The target is a DUF427 domain-containing protein from Mesorhizobium.

Target sequence: MQASGAISTHHAGQLAIEPFAGTVTVRFSDAIVAATERAKVLQEEGHEPVFYIPFEDIYFDLFEKTNTTSRSPLKGTASYWRVHAVGSSADDVMWAYETPETAARPIARHGAFDPEKARIDAEPAEDRRHTPHVPE

Starting minibinder: MSSEEFYRMMVEESKEAVAEARRLIREGDKEGIRRFQKEIDRLGMYLIKAYNRYKEGDLPEEEYRRIEAEFAEAHDLFLAGKELLEAQ

Predicted starting complex, target first:
Amino acid sequence: MQASGAISTHHAGQLAIEPFAGTVTVRFSDAIVAATERAKVLQEEGHEPVFYIPFEDIYFDLFEKTNTTSRSPLKGTASYWRVHAVGSSADDVMWAYETPETAARPIARHGAFDPEKARIDAEPAEDRRHTPHVPE
Amino acid sequence: MSSEEFYRMMVEESKEAVAEARRLIREGDKEGIRRFQKEIDRLGMYLIKAYNRYKEGDLPEEEYRRIEAEFAEAHDLFLAGKELLEAQ
């Protein structure tokens, strides 16, 4: 089905997914729940940009997958996780598209975090944090 | 890196982080505590890797729990240091 696939993916492909050059750290109740140098930024028309963090950089020991799901025509079906840390918990802190639609394939096995419930800090690599006084 | 080498590195570096955090707090080194955020973030990334090794059967649970405990001590000191600096 060449025409339907091309129209659906390319037209609805108002998703831009790019690697983020830098460090992204996520905290819940001051506990580090994810930290990566390999985040991606998903930009969708009409939405705020969203960081997506590789699963291998998420501290899944603190998370419990729930039955909550949502559907995005461009991205697929999202699954949701609750977090437990530092004597606190919150629902729907993290989500992921485990079988993403074609346009969202680059964020397969990546999780995103709700900025209302978790603190997301991003530090771009252009910052001179790698100055000579720090070895390597 | 072997899991044994990884374990020793994590425990050693976490203990070094605890000692450094205590020194920074004792000396009231505000800039040092601010920079310590980067050390905690780096150790946090390694803690996540330790968990993955444990889940994959490459690191014994006892060793993962030891790493978790050593990191928690460093993290608690970091949070205490931040609070002291903001109180000034």
């Amino acid at each position: 089905m060449q025409a339907s696939g091309a129209i659906s993916t390319h037209h609805a492909g108002q998703l831009a997914i790019e690697p983020f050059a830098g460090t992204v750290t996520v905290r819940f109740s001051d506990a580090i729940v994810a930290a990566t140098e390999r985040a991606k930024v998903l930009q969708e028309e009409g939405h705020e940009p969203v960081f997506y963090i590789p699963f291998e950089d998420i501290y899944f020991d603190l998370f419990e997958k729930t039955n909550t799901t949502s559907r995005s025509p461009l991205k697929g079906t999202a699954s949701y996780w609750r977090v437990h840390a530092v004597g606190s918990s919150a629902d729907d802190v993290m989500w992921a598209y485990e079988t993403p639609e074609t346009a969202a394939r680059p964020i397969a096995r990546h999780g995103a975090f709700d900025p209302e419930k978790a603190r997301i800090d991003a530090e771009p690599a252009e910052d001179r944090r790698h100055t000579p006084h720090v070895p390597e | 890196m072997s899991s044994e080498e990884f374990y020793r590195m994590m425990v050693e570096e976490s203990k070094e982080a605890v000692a450094e955090a205590r020194r920074l707090i004792r000396e009231g080194d505000k800039e040092g505590i601010r920079r310590f955020q980067k050390e905690i973030d780096r150790l946090g990334m390694y803690l996540i890797k330790a968990y993955n090794r444990y889940k994959e059967g490459d690191l014994p649970e006892e060793e993962y729990r030891r790493i978790e405990a050593e990191f928690a001590e460093a993290h608690d000191l970091f949070l205490a240091g931040k609070e002291l600096l903001e109180a000034q």

All structures and binding outcomes here are computed estimates, untested by experiment.

The first trial makes the edit N52R in the starting design, which serves as the parent, or best design so far. Binder N52, in helix 2, hydrogen-bonds to the backbone of target E56. Once N52R is in the sequence, predicted affinity is lower, and the parent stays. The variant has no reliable pose; arginine may be too long to address this stretch of backbone.

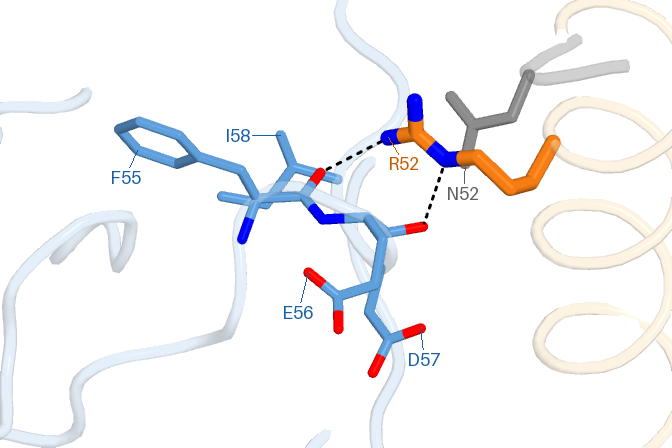
N52R near target F55, E56, D57 and I58, with the old side chain gray, the new one orange and target residues blue. The close-ups each come from a single predicted structure, whose polar contacts are dashed; the description keeps to bonds found in a majority of the models.

Binder Y64, in helix 3, hydrogen-bonds to target Y59 and D61. The edit is Y64R, and its predicted consequence is far worse binding, so it is set aside. No dependable placement emerges. Although arginine could pair with an aspartate, it apparently cannot stand in for the ring and hydroxyl.

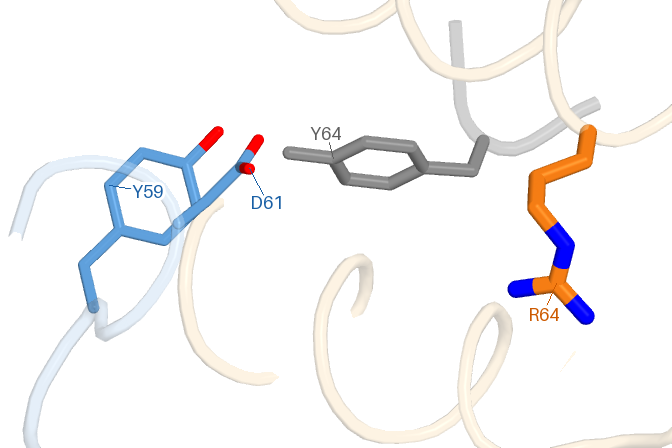
Y64R, laid onto the parent's pose, beside target Y59 and D61.

Y64V puts a small branched residue opposite the same target pair. This variant is one to drop: it is predicted to bind far worse. Its pose is uncertain, and valine's side chain can make neither hydrogen bond, which again suggests that tyrosine's particular geometry matters.

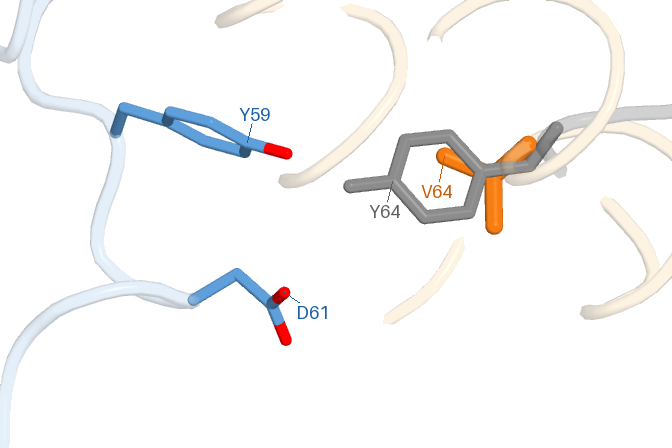
Y64V beside target Y59 and D61.

Y64R/H75L combines the arginine with an edit to binder H75, a helix 3 residue that hydrogen-bonds to the backbone of target D30. The variant's modelled grip is far looser than before, and neither edit is kept. The complex cannot be placed with confidence. Since Y64R alone is already costly, this says little about H75L.

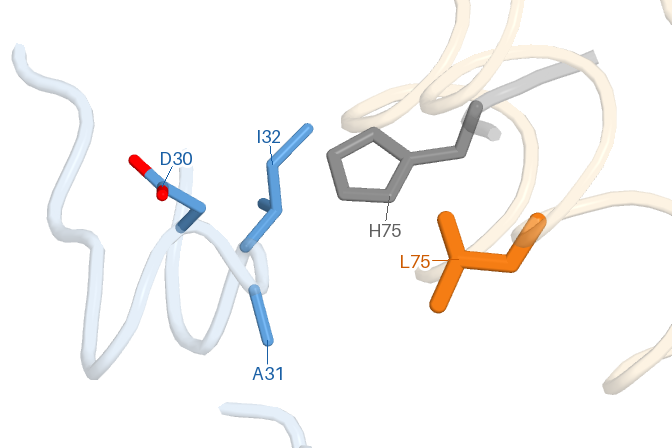
H75L from the double variant, laid onto the parent's pose, near target D30, A31 and I32.

Next comes Y51I/E68N. Binder Y51, in helix 2, rests against target Y59, F60 and D61, while binder E68, in helix 3, holds its negative charge near that same D61. Should the pair be adopted, the target is expected to be held far more weakly, so the parent stands. The binding arrangement is unresolved. Losing the aromatic ring is a plausible cause, but the edits cannot be separated here.

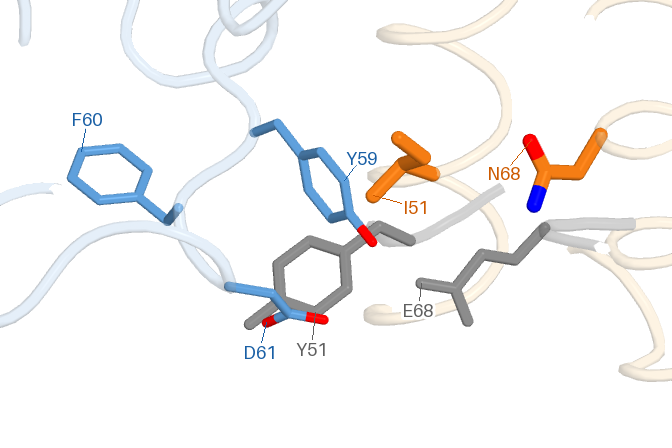
Y51I/E68N with target Y59, F60 and D61.

Y51H alone offers a smaller ring to that target patch. With it in the sequence, computed affinity is lower, and tyrosine stays. There is no trustworthy pose to inspect, but the more polar histidine probably covers the patch less well.

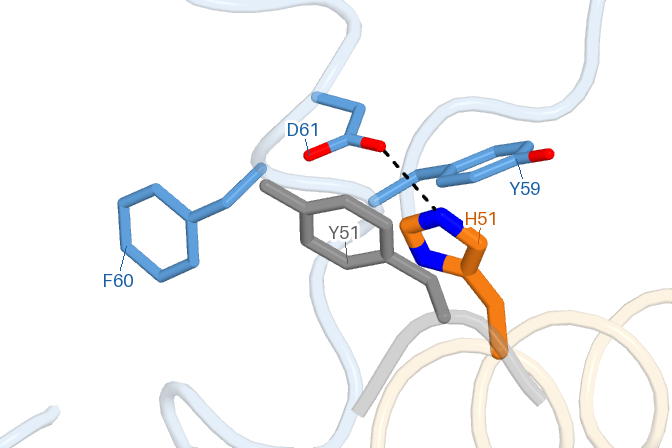
Y51H with target Y59, F60 and D61.

Binder D41, in helix 2, forms a salt bridge with target R27. For D41Q, the prediction is that binding worsens greatly, and the edit is discarded. The variant settles into no clear pose. Glutamine removes the charge, though this trial cannot show whether that is the cause.

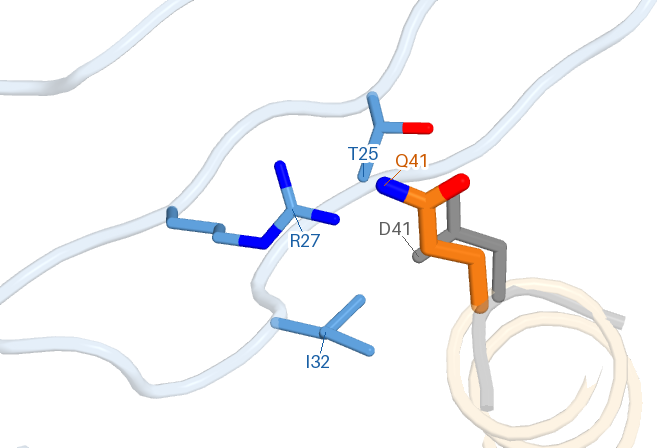
D41Q, laid onto the parent's pose, near target T25, R27 and I32.

N52H returns to the binder asparagine that bonds to the backbone of target E56. This variant is a keeper: it is predicted to bind better and becomes the parent. H52 hydrogen-bonds to the backbone of target F55 and I58 and lies against E56. A compact ring with two nitrogens seems well matched to the loop's exposed backbone. Elsewhere, binder K82 no longer sits near the like charge of target R119.

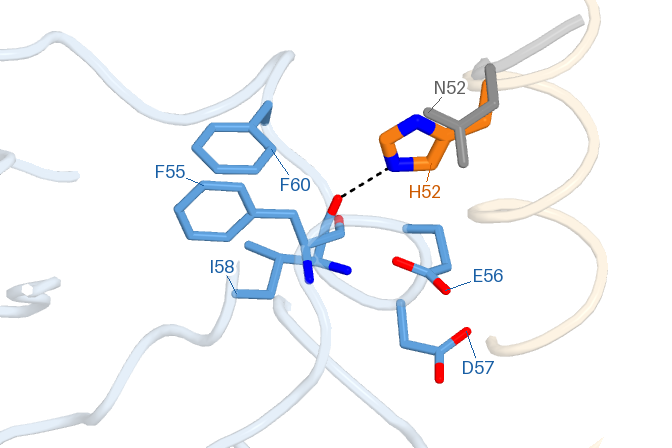
N52H among target F55, E56, D57, I58 and F60.

E68K reverses the binder's negative charge next to target D61. The variant's predicted grip is far tighter than before, and it becomes the parent. K68 forms a salt bridge with D61, so the likely reason is repulsion turned into attraction. Binder R65 gives up its own bridge to that aspartate, binder D41 gains contact with target I32, and binder M45 loses touch with target T36.

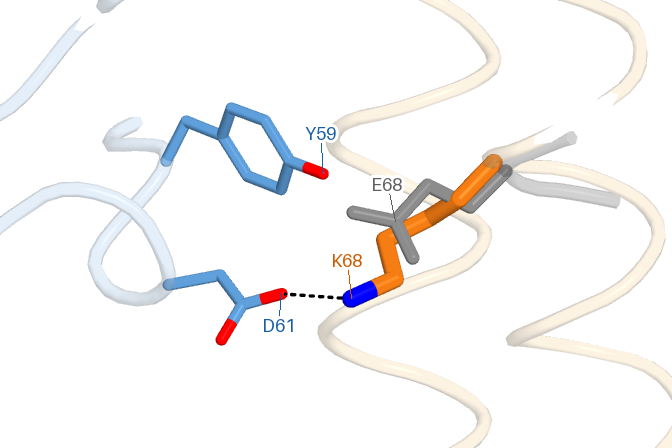
E68K beside target Y59 and D61.

H75L is now tried alone, replacing the binder histidine bonded to the backbone of target D30. Should it be adopted, the target is expected to be held about equally tightly, so the parent is retained. Leucine finds no lasting partner, suggesting that the hydrogen bond contributes little.

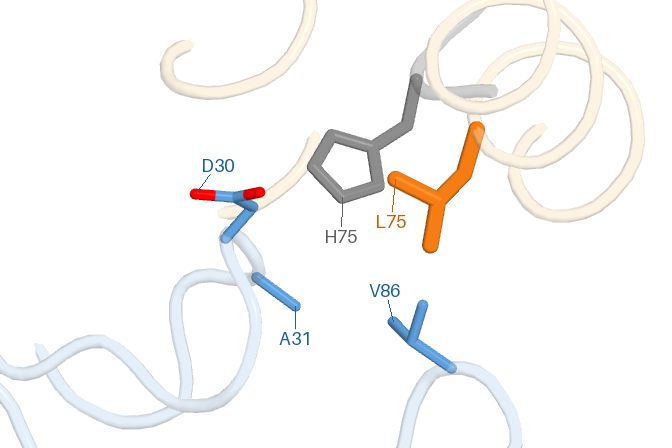
H75L near target D30, A31 and V86.

M45R/H52R puts two arginines into binder helix 2. In the parent, M45 touches target A35, and H52 now bonds to the backbone of target F55, E56 and I58. Once both edits are in, predicted affinity is lower, and they are dropped. R45 still touches A35. R52 lies against E56 but loses the backbone bonds and approaches the positive charge of target R38. Together with N52R, this points to position 52, though M45R may contribute.

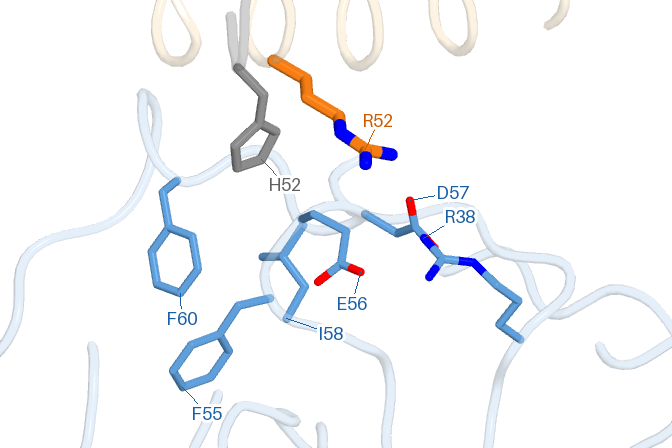
H52R from the double variant, with target R38, F55, E56 and I58.

Binder K82, in helix 3, has no consistent target contact in this parent. The edit is K82Q, and its computed consequence is weaker binding, so lysine stays. Glutamine has no steady partner either, leaving the result unexplained by contacts.

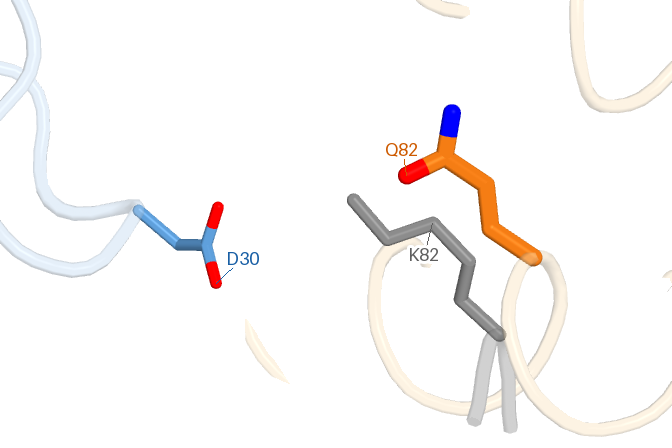
K82Q near target D30.

D41V replaces the binder aspartate that bridges to target R27 and touches I32. The variant brings no real gain or loss in predicted binding and is not carried forward. V41 rests on target T25. Binder M45 regains target T36, and binder K82 bridges to target D30 as binder H75 loses its bond there. These shifts may offset the missing R27 bridge. A negative charge is evidently not essential in this parent, which differs from the one that received D41Q.

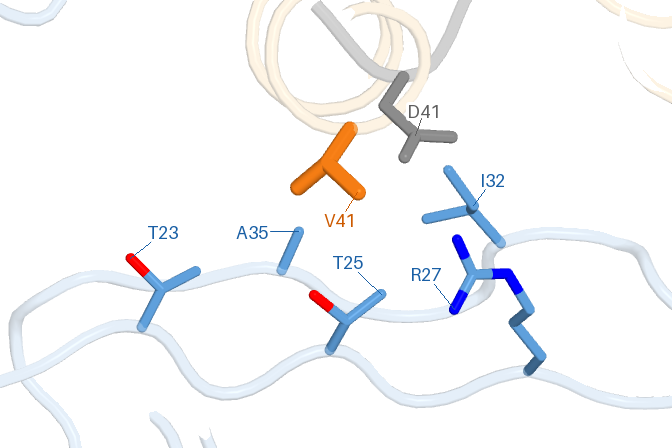
D41V with target T25, R27 and I32.

A21V/L47R edits two binder helices. A21, in helix 1, has no regular contact with the target, while L47, in helix 2, leans on target Y59. The variant's modelled grip is tighter than before, and both edits pass into the parent. R47 keeps the Y59 contact and adds a hydrogen bond to the backbone of target I32, whereas V21 still has no steady partner. Arginine's long stem and polar tip could explain the gain, but neither edit is tested alone.

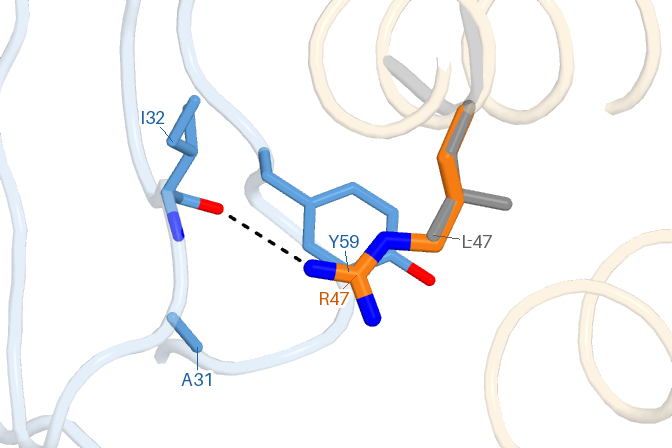
L47R from the double variant, near target A31, I32 and Y59.

Binder I48, in helix 2, nestles among target A34, D57, I58 and Y59. Should I48E be adopted, the target is predicted to be held far more weakly, so isoleucine remains. No convincing pose is found. Glutamate would probably bury a charge on a largely nonpolar patch, next to the already negative D57.

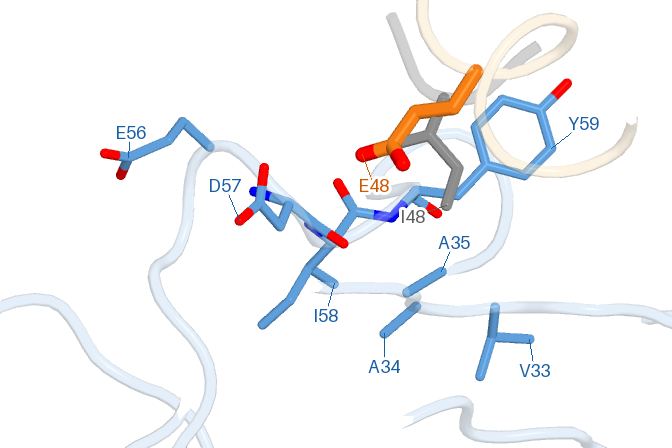
I48E among target A34, D57, I58 and Y59.

R47K/Y51R changes two binder residues that touch target Y59; R47 also bonds to the target's I32 backbone, and Y51 also covers its F60 and D61. With both edits in place, expected affinity is far lower, and the parent stands. Both side chains keep their packing partners, and salt bridges appear from R51 to target D61 and from binder K38 to target E123. However, K47 loses the I32 bond, and binder H52 loses its bonds to target F55 and E56. The new charge pairs apparently fail to make up for these backbone bonds, though the cost cannot be assigned to either edit.

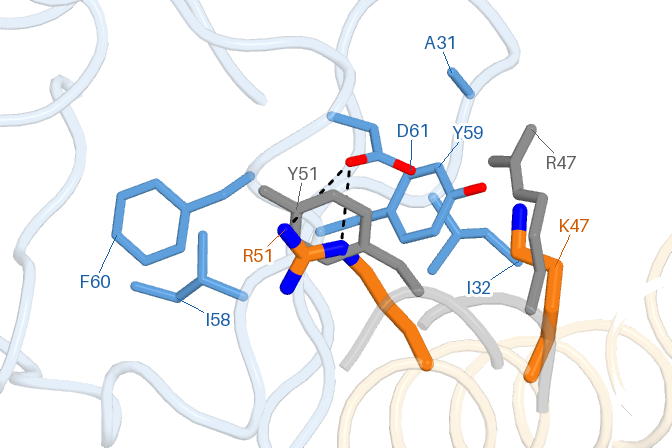
R47K/Y51R with target I32, Y59, F60 and D61.

The best design overall is A21V/L47R/N52H/E68K, predicted to bind far better than the start, with a confidently modelled interface.

Final sequence: MSSEEFYRMMVEESKEAVAEVRRLIREGDKEGIRRFQKEIDRLGMYRIKAYHRYKEGDLPEEEYRRIKAEFAEAHDLFLAGKELLEAQ

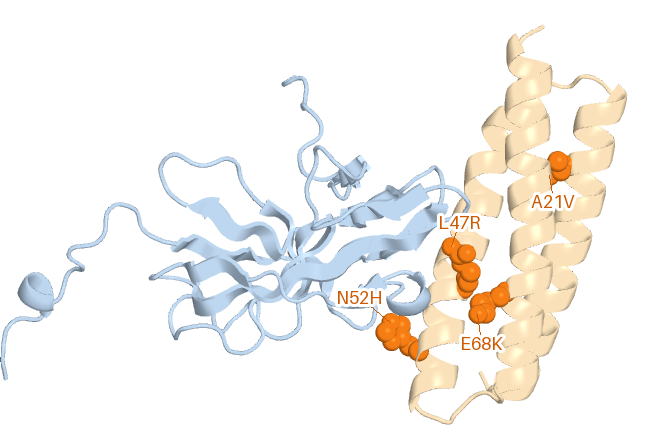
The final complex, with the target pale blue, the binder pale orange and side chains that differ from the start as orange spheres.

The predictions favor a binder that engages the target's F55 to D61 stretch from helices 2 and 3. On the binder, this means nonpolar isoleucine at 48, tyrosine at 51 for packing, and tyrosine at 64 to hydrogen-bond to target Y59 and D61. Histidine at 52 suits the loop backbone, and lysine at 68 complements target D61. Arginine at 47, favored in company with V21, reaches the backbone of target I32.

Binder positions 41 and 75 allow some freedom, accepting valine and leucine respectively, while lysine is preferred to glutamine at 82 for reasons that are unclear. The predictions argue against glutamate at 48 or 68, arginine at 52, glutamine at 41, and the tested replacements for the tyrosines at 51 and 64.